# Shaping a nanobody against a bacterial deaminase-reductase

The starting design is a nanobody that meets its target, a bifunctional deaminase-reductase C-terminal domain-containing protein from Candidatus Beckwithbacteria, with all three CDR loops. Every structure and binding effect here is computed; none is measured.

Target: MKVTLFMAISLNGIIATPDNQEEFLSHANWDEFIKVVQKRGCLIWGRKTYELVRLWPKSYLEPFKNIVKVVISRDKNLKLDSGFVLADSPQTALKLLKDKSFKEVILTGGSTNNSAFAKLGLIDEVILDIEGVIVGKGIPLFNPEEFELKLQLKSVKKVTENILQVCYKVLR

Starting binder: QVQLVESGGGLVQVGGSLRLSCVVSGSFFSLFPTGWYRQAPGKRREMVADILLYGRTKYAGSVKGRFTISRDNAKKTSYLQMNNVKPEDTGVYYCRLEQRDDYWGQGTQVTVSS

Co-folded model of the target and the binder:
């Protein structure tokens, strides 16, 4: 199972403001997110990200109607809205997706969930859409925990004149 | 609990200008559609202006070119700038926040006088 971390970030590595708002992200990044996820057919979100996603208007979820959406939470009593699947760990999430015949998945936040996968050595690829903005205070891409991922650059492209997309392979 | 509080309504002369504000509390604000609707006496509530996902704006034909909607995500506030107002702009103006459910303010009266 190939795990690709896809996140939009500020130039200085912020994924959201302290109140979990992503107001600095652009429309072009949303289109890239849709494209990246639809190519794989499945994604993984952490519990805090799900709490925001469940507030989305139905129109925001329409592009993901046929996507398997896994939410990671240790709360066994968590009841998810229709269209979401619960897993109690990164390993359980990947087993569930493998049993559904997926070969690749998009891991797309939040910072705690990203770090949980990193610490377990479960991230195979990193794709970052870097917005042309610096955010002075916010939630980092990864929580400050003990791990190191060594990366090899695979590609760099401009998505727009103001978004740089980088793709790295994780070295083992 | 989610609360939407409109302000800035009142009496304005034909051809004049007025700025409405809507402050949202108790909920996330950015990335969610927000807008302004109005209701004249005896009529249905109608859309005036919306900000949709990605900052796309929509306007009712009757206000296009005269009204401008904007938002300040840091203050969780939306604004409706009403320029060159006409008598038919008279009504109660409501702000809206669209999430899984819709949230509405209590409204602010705008009265256009000649």
């Amino acid at each position: 199972m190939k795990v690709t971390l896809f996140m939009a970030i500020s130039l200085n590595g912020i994924i959201a403001t302290p109140d979990n708002q992503e107001e600095f992200l652009s429309h072009a990044n949303w289109d890239e997110f849709i494209k990246v996820v639809q190519k794989r057919g499945c994604l993984i979100w952490g519990r805090k990200t799900y709490e925001l996603v469940r507030l989305w208007p139905k129109s925001y979820l329409e592009p993901f109607k046929n996507i398997v959406k896994v939410v990671i939470s240790r709360d066994k009593n968590l009841k998810l809205d229709s269209g979401f699947v619960l897993a109690d760990s990164p390993q359980t999430a990947l087993k569930l997706l493998k049993d559904k015949s997926f070969k690749e998945v998009i891991l797309t936040g939040g910072s705690t969930n990203n770090s949980a996968f990193a610490k377990l050595g479960l991230i195979d690829e990193v794709i970052l859409d870097i917005e042309g903005v610096i955010v002075g205070k916010g939630i980092p891409l990864f929580n400050p925990e003990e791990f190191e991922l060594k990366l090899q650059l695979k590609s760099v492209k401009k998505v727009t004149e103001n978004i740089l997309q980088v793709c790295y392979k994780v070295l083992r | 609990q989610v609360q939407l509080v409109e302000s800035g309504g009142g009496l304005v002369q034909v051809g004049g200008s007025l700025r409405l504000s809507c402050v949202v509390s108790g909920s996330f604000f950015s990335l969610f559609p927000t807008g302004w609707y109005r209701q004249a006496p005896g009529k249905r509530r109608e859309m005036v202006a919306d900000i949709l996902l990605y900052g796309r704006t929509k306007y009712a034909g009757s206000v296009k070119g005269r009204f401008t909607i904007s938002r300040d995500n840091a203050k969780k506030t939306s604004y409706l700038q009403m320029n060159n107002v006409k008598p038919e702009d008279t009504g109660v103006y409501y702000c809206r926040l669209e999430q899984r459910d819709d949230y509405w303010g209590q409204g602010t009266q705008v009265t256009v006088s000649s």

Numbering is sequential along each chain. In CDR1, Phe28 and Phe32 cover target Leu52 and Leu55, while Pro33 meets target Pro57 and Tyr60. In CDR2, Leu53 and Tyr54 lean on target Trp30. In CDR3, Arg100 forms a salt bridge with target Asp81.

Each candidate carries binder mutations made on the reference, the best design so far.

## 1. Positions 32 and 100

Problem: How do phenylalanine 32 to leucine and arginine 100 to lysine alter the interaction?

Solution: The predicted interaction is diminished, with no reliable placement of the binder. Leucine offers less surface than the ring covering target Leu55, Trp56 and Pro57. Lysine keeps the charge facing target Asp81 but has fewer hydrogen-bond donors for the nearby backbone. Either could matter.

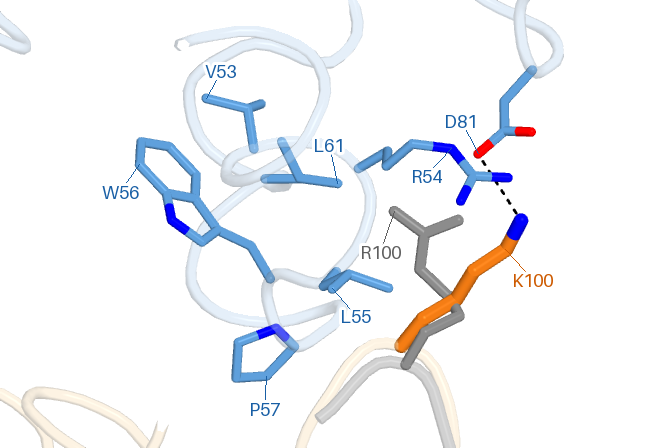
Arginine 100 to lysine near target Arg54, Trp56 and Asp81, with the old side chain gray, the new one orange and target residues blue. These views use one predicted model apiece and draw its polar contacts as dashes; the description keeps to bonds found in a majority of the models.

## 2. Positions 53, 55 and 99

Problem: Do leucine 53 to methionine, glycine 55 to asparagine and glutamine 99 to methionine affect binding?

Solution: They seem to: predicted binding improves, and this becomes the reference. Met53 retains target Trp30 and Tyr60, Met99 retains target Leu55, and position 55 still makes no lasting contact. Binder Tyr54 loses its hydrogen bond to target Trp30 but gains packing against Leu25 and Ser26. Flexible, nonpolar methionines may fit these hydrophobic neighbours better, though no mutation is isolated.

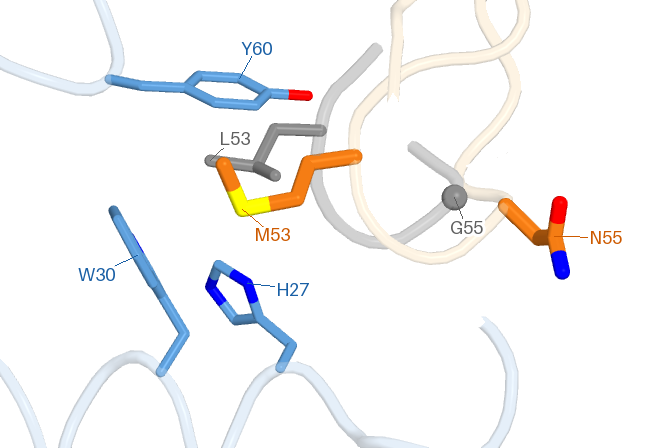
Leucine 53 to methionine and glycine 55 to asparagine, with target His27, Trp30 and Tyr60.

## 3. Positions 32 and 56

Problem: Are phenylalanine 32 to leucine and arginine 56 to lysine likely to make the binder stickier?

Solution: No, it is predicted to be far less sticky, and its position is uncertain. Binder Arg56 has no persistent target contact to lose, so removing the ring from target Leu55, Trp56 and Pro57 is the more visible suspect.

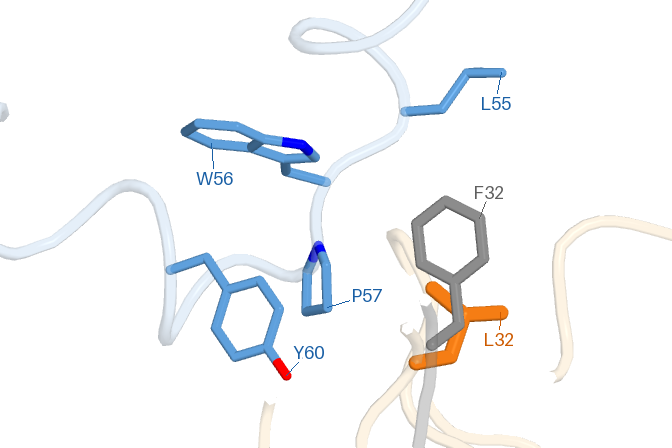
Phenylalanine 32 to leucine beside target Leu55, Trp56 and Pro57.

## 4. Positions 30, 32 and 56

Problem: Is combining serine 30 to arginine, phenylalanine 32 to leucine and arginine 56 to lysine a gain, a loss or neutral?

Solution: A large predicted loss, again without a dependable pose. Ser30 hydrogen-bonds to target Gln21 and Glu23 in the reference. Arginine could complement that acidic loop, but it does not rescue the previous pair.

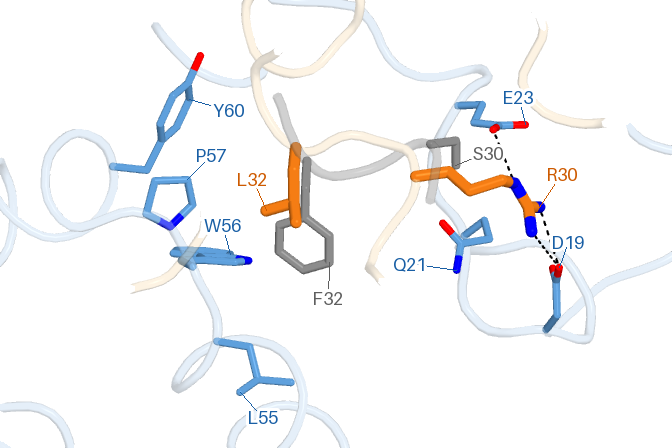
Serine 30 to arginine and phenylalanine 32 to leucine, with target Gln21, Glu23, Leu55 and Pro57.

## 5. Positions 28, 29 and 33

Problem: Are phenylalanine 28 to tyrosine, phenylalanine 29 to tyrosine and proline 33 to threonine bad news for binding?

Solution: Yes, predicted binding suffers. Tyr29 takes over target Leu52 and Leu55 from position 28, whose backbone now bonds to target Gln21. Thr33 hydrogen-bonds to target Tyr60, where proline packed. Meanwhile, binder Arg100 loses its bonds to the backbone of target Val53 and Trp56, which may outweigh the new polar contacts.

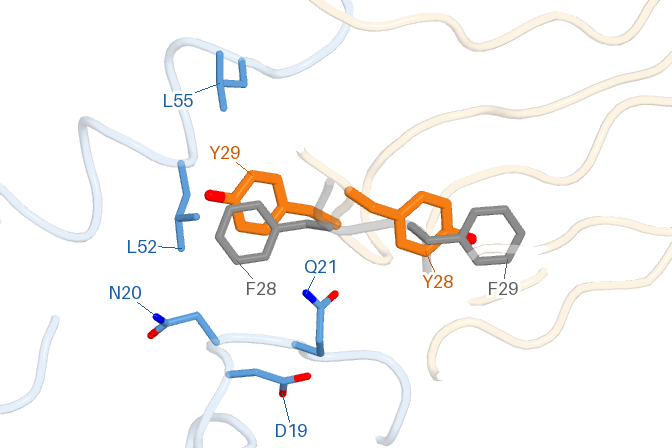
Phenylalanine 28 to tyrosine and phenylalanine 29 to tyrosine, near target Gln21, Leu52 and Leu55.

## 6. Positions 30 and 32

Problem: Would a candidate with serine 30 to arginine and phenylalanine 32 to leucine beat the reference?

Solution: Probably not; it is predicted to fall short. Arg30 gains salt bridges with target Asp19 and Glu23, but Leu32 keeps only Pro57, releasing Leu55 and Trp56. Binder Arg100 loses backbone bonds and sits near the like charge of target Arg54. The new salt bridges apparently cannot cover these costs.

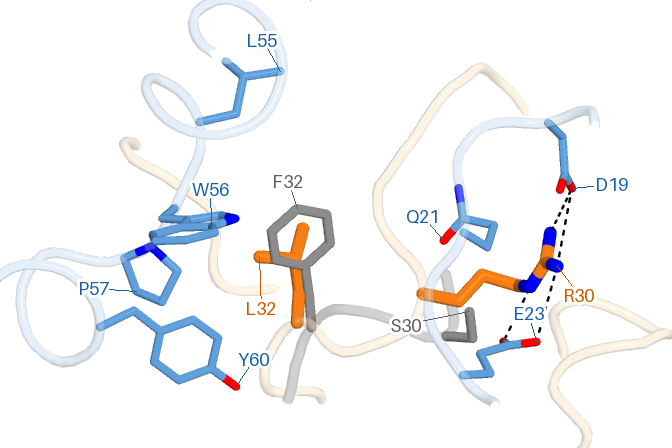
Serine 30 to arginine and phenylalanine 32 to leucine, with target Asp19, Glu23, Trp56 and Pro57.

## 7. Positions 28 and 31

Problem: What do phenylalanine 28 to serine and leucine 31 to tyrosine do to the interaction?

Solution: They are predicted to weaken it. Small, polar Ser28 abandons target Leu52 and Leu55 and only grazes Gln21. Tyr31 brushes several residues but loses leucine's packing on target Glu22 and the backbone bond to Tyr60. Nothing substantial seems to replace these contacts.

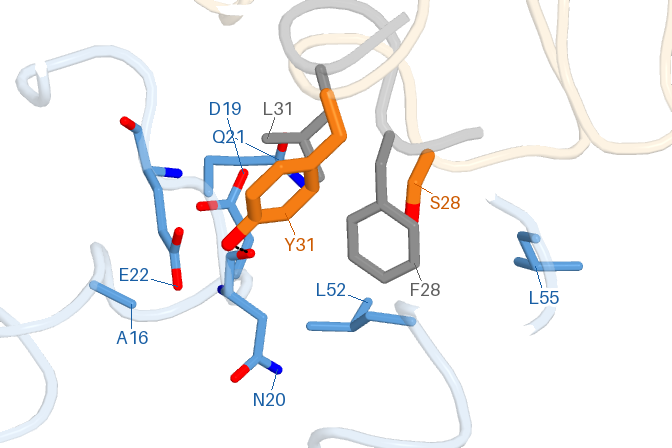
Leucine 31 to tyrosine and phenylalanine 28 to serine, near target Gln21, Glu22, Leu52 and Leu55.

## 8. Positions 28 and 31

Problem: Do phenylalanine 28 to asparagine and leucine 31 to phenylalanine affect binding?

Solution: They don't appear to: predicted binding is about level, so the reference stays. Asn28 also leaves the target leucines, but hydrogen-bonds with target Gln21 and Glu22. Phe31 nestles against target Trp30, Trp56 and Tyr60, keeping the backbone bond. This aromatic packing may offset the losses, including binder Tyr54's hold on target Leu25 and Ser26.

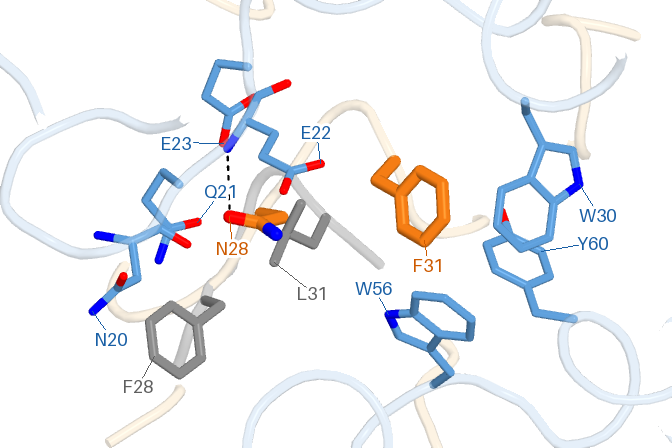
Leucine 31 to phenylalanine and phenylalanine 28 to asparagine, with target Gln21, Glu22, Trp30, Trp56 and Tyr60.

## 9. Positions 33 and 56

Problem: Should proline 33 to valine and arginine 56 to lysine make the binder stickier?

Solution: Yes, it is predicted to be stickier, and becomes the reference. Val33 reaches target Pro57 as well as Tyr60, and Lys56 finds target His27, where arginine had no stable partner. Binder Phe29 gains target Leu52, and Met53 shifts from target Trp30 to Trp56, though Leu31 loses contacts. Removing proline's backbone constraint may let CDR1 resettle.

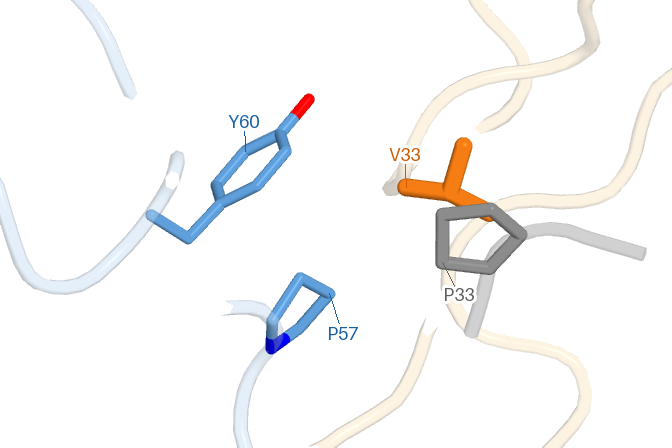
Proline 33 to valine beside target Pro57 and Tyr60.

## 10. Positions 29, 33 and 54

Problem: Do phenylalanine 29 to arginine, valine 33 to isoleucine and tyrosine 54 to isoleucine amount to a gain, a loss or neither?

Solution: A large predicted loss. Arg29 keeps target Leu52 but gives up Asn20, Gln21 and Leu55, while Ile33 preserves valine's partners. Ile54 loses target Leu25 and, lacking a hydroxyl, the hydrogen bond to Glu22. The two missing rings are the likeliest cause.

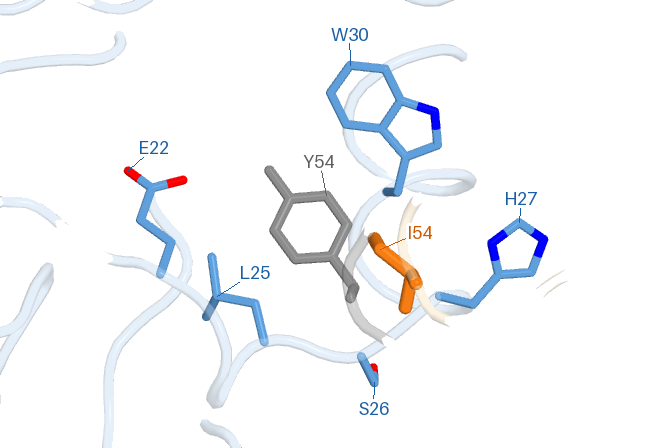
Tyrosine 54 to isoleucine among target Glu22, Leu25, His27 and Trp30.

## 11. Positions 32 and 57

Problem: Do phenylalanine 32 to leucine and threonine 57 to isoleucine spell trouble?

Solution: Yes, predicted binding suffers badly. Leu32 only skims target Gln21 and Trp56, losing Leu55 and Pro57, and binder Phe29 lets go of target Asn20 and Gln21. Binder position 57 holds no regular contact before or after, so a loosened CDR1 is the plausible explanation.

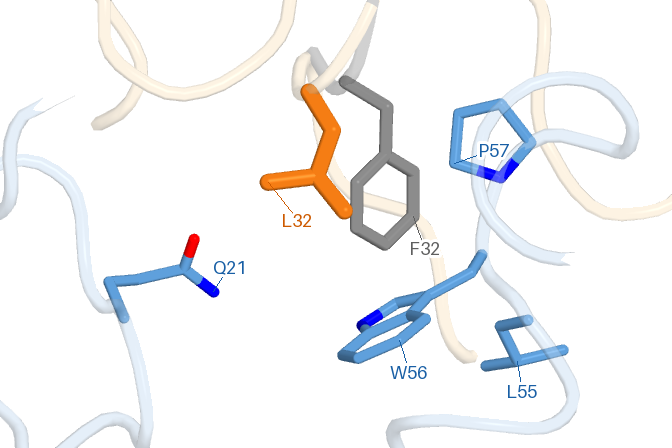
Phenylalanine 32 to leucine near target Gln21, Leu55, Trp56 and Pro57.

## 12. Positions 52 and 100

Problem: If built, would a candidate with leucine 52 to valine and arginine 100 to tyrosine outdo the reference?

Solution: Probably not; it is predicted to fall far short, with no trustworthy pose. Binder Leu52 has only glancing contact with target His27 and Tyr60. Arg100, however, pairs with target Asp81, and uncharged tyrosine cannot supply that salt bridge, which may explain the drop.

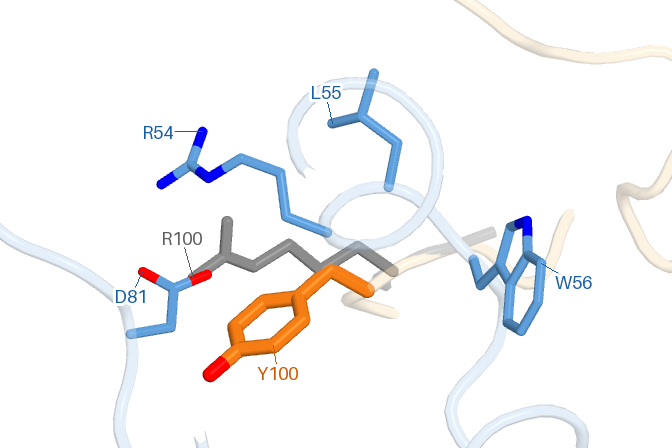
Arginine 100 to tyrosine near target Arg54, Leu55 and Asp81.

## 13. Positions 32, 54 and 98

Problem: How do phenylalanine 32 to isoleucine, tyrosine 54 to proline and glutamate 98 to isoleucine change the interaction?

Solution: The predicted interaction is greatly diminished, and the binder finds no convincing placement. The mutations remove the ring over target Leu55 and Trp56, the ring against His27 and Trp30, and the glutamate beside Pro57. Proline may also distort CDR2. Their effects cannot be separated.

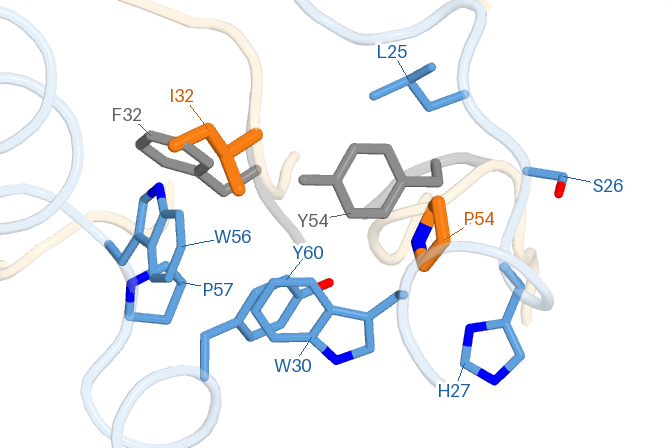
Tyrosine 54 to proline and phenylalanine 32 to isoleucine, with target His27, Trp30, Trp56 and Pro57.

## 14. Positions 53 and 54

Problem: Do methionine 53 to leucine and tyrosine 54 to methionine affect binding?

Solution: They seem to: predicted binding weakens sharply, leaving the pose unresolved. In the reference, Met53 lies against target Trp56, Pro57 and Tyr60, and branched leucine may fit there less well. Methionine at 54 has neither tyrosine's flat face for target His27 and Trp30 nor its hydroxyl for Glu22.

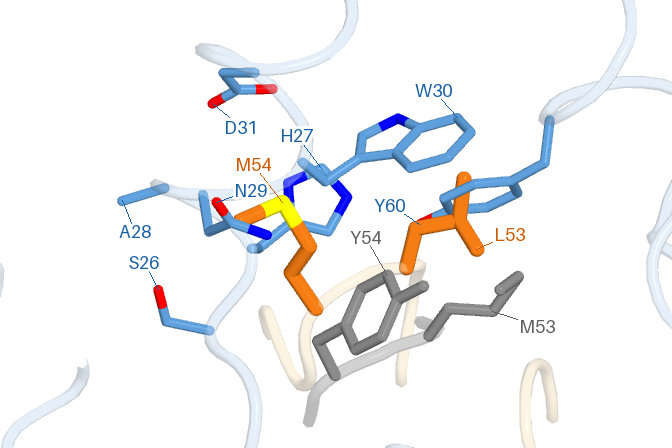
Tyrosine 54 to methionine and methionine 53 to leucine, laid onto the earlier design's pose, with target His27, Trp30 and Tyr60.

## 15. Positions 30 and 32

Problem: Are serine 30 to arginine and phenylalanine 32 to leucine likely to make the current reference stickier?

Solution: Yes, it is predicted to be stickier, and this becomes the reference. Arg30 keeps the hydrogen bond to target Gln21 and adds packing there. Leu32 retains only target Pro57, but binder Glu98 gains hydrogen bonds to the backbone of target Lys58 and Ser59, suggesting that CDR3 reseats.

The same pair loses in candidate 6, so context matters. Candidate 4 differs from this design only by having Pro33, which implies that Val33 makes the combination workable.

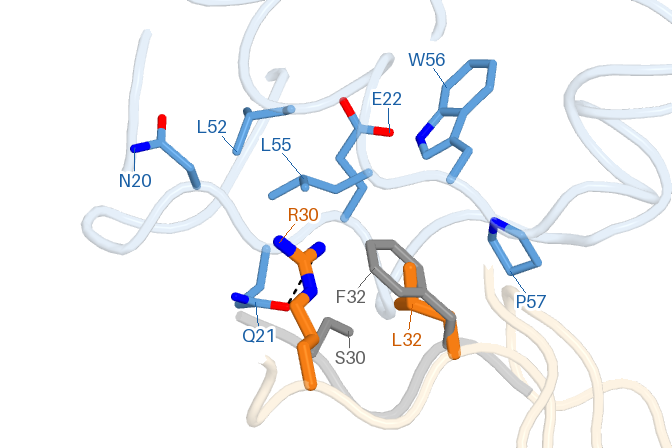
Phenylalanine 32 to leucine and serine 30 to arginine, with target Gln21, Leu55, Trp56 and Pro57.

## 16. Positions 53, 54 and 56

Problem: Gain, loss or neutral: methionine 53 to leucine, tyrosine 54 to phenylalanine and lysine 56 to arginine?

Solution: A large predicted loss, with no credible pose. Phenylalanine keeps the ring but cannot hydrogen-bond to target Glu22. The other mutations replace Met53, against target Trp56 and Tyr60, and Lys56, against His27, so the missing hydroxyl cannot be blamed alone.

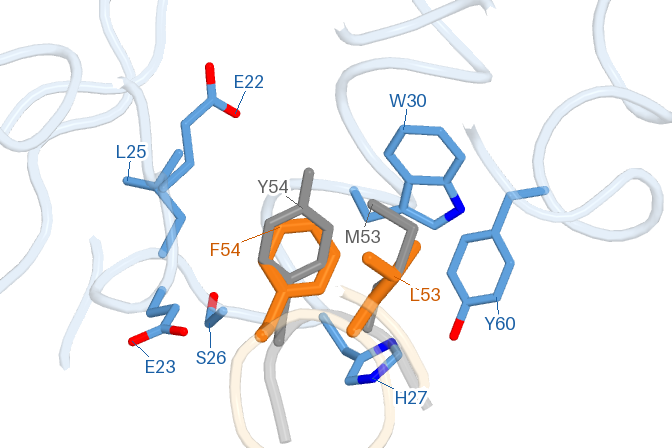
Tyrosine 54 to phenylalanine and methionine 53 to leucine, with target Glu22, His27, Trp30 and Tyr60.

## The resulting design

Candidate 15 is the overall best, with a confidently modelled interface and far better predicted binding than the start. It carries forward Arg30, Leu32, Val33, Met53, Asn55, Lys56 and Met99.

Final binder: QVQLVESGGGLVQVGGSLRLSCVVSGSFFRLLVTGWYRQAPGKRREMVADILMYNKTKYAGSVKGRFTISRDNAKKTSYLQMNNVKPEDTGVYYCRLEMRDDYWGQGTQVTVSS

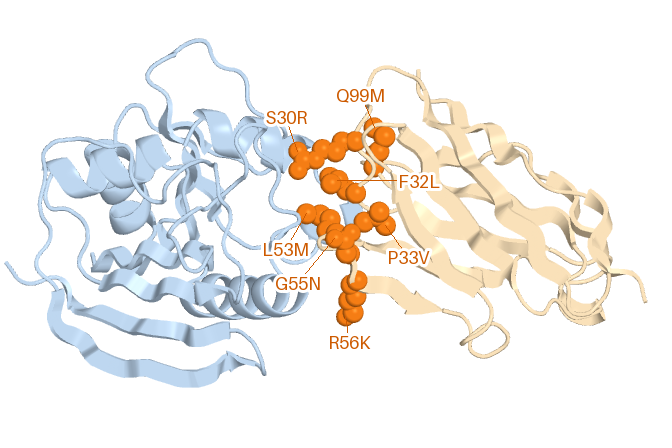
The whole final complex, with the target pale blue, the binder pale orange and side chains that differ from the start as orange spheres.

## What does this target want from a binder?

The predictions favor nonpolar side chains around target Trp56, Pro57 and Tyr60: compact Val33 and flexible Met53. They favor tyrosine at binder position 54, packing along target Leu25 to His27 and against Trp30 while hydrogen-bonding to Glu22. Lys56 adds contact with target His27, and Arg30 with Gln21.

In CDR3, they favor complementary polar partners: Arg100 for target Asp81, Asp102 for Lys58, and Glu98 for Lys58 and Ser59.

They discourage replacing binder Tyr54 or Arg100, although each is only ever changed alongside other mutations, and shedding CDR1 rings without compensating contacts. Leucine at 32 is favored only with both Arg30 and Val33; in the other settings tried, keeping phenylalanine fares better.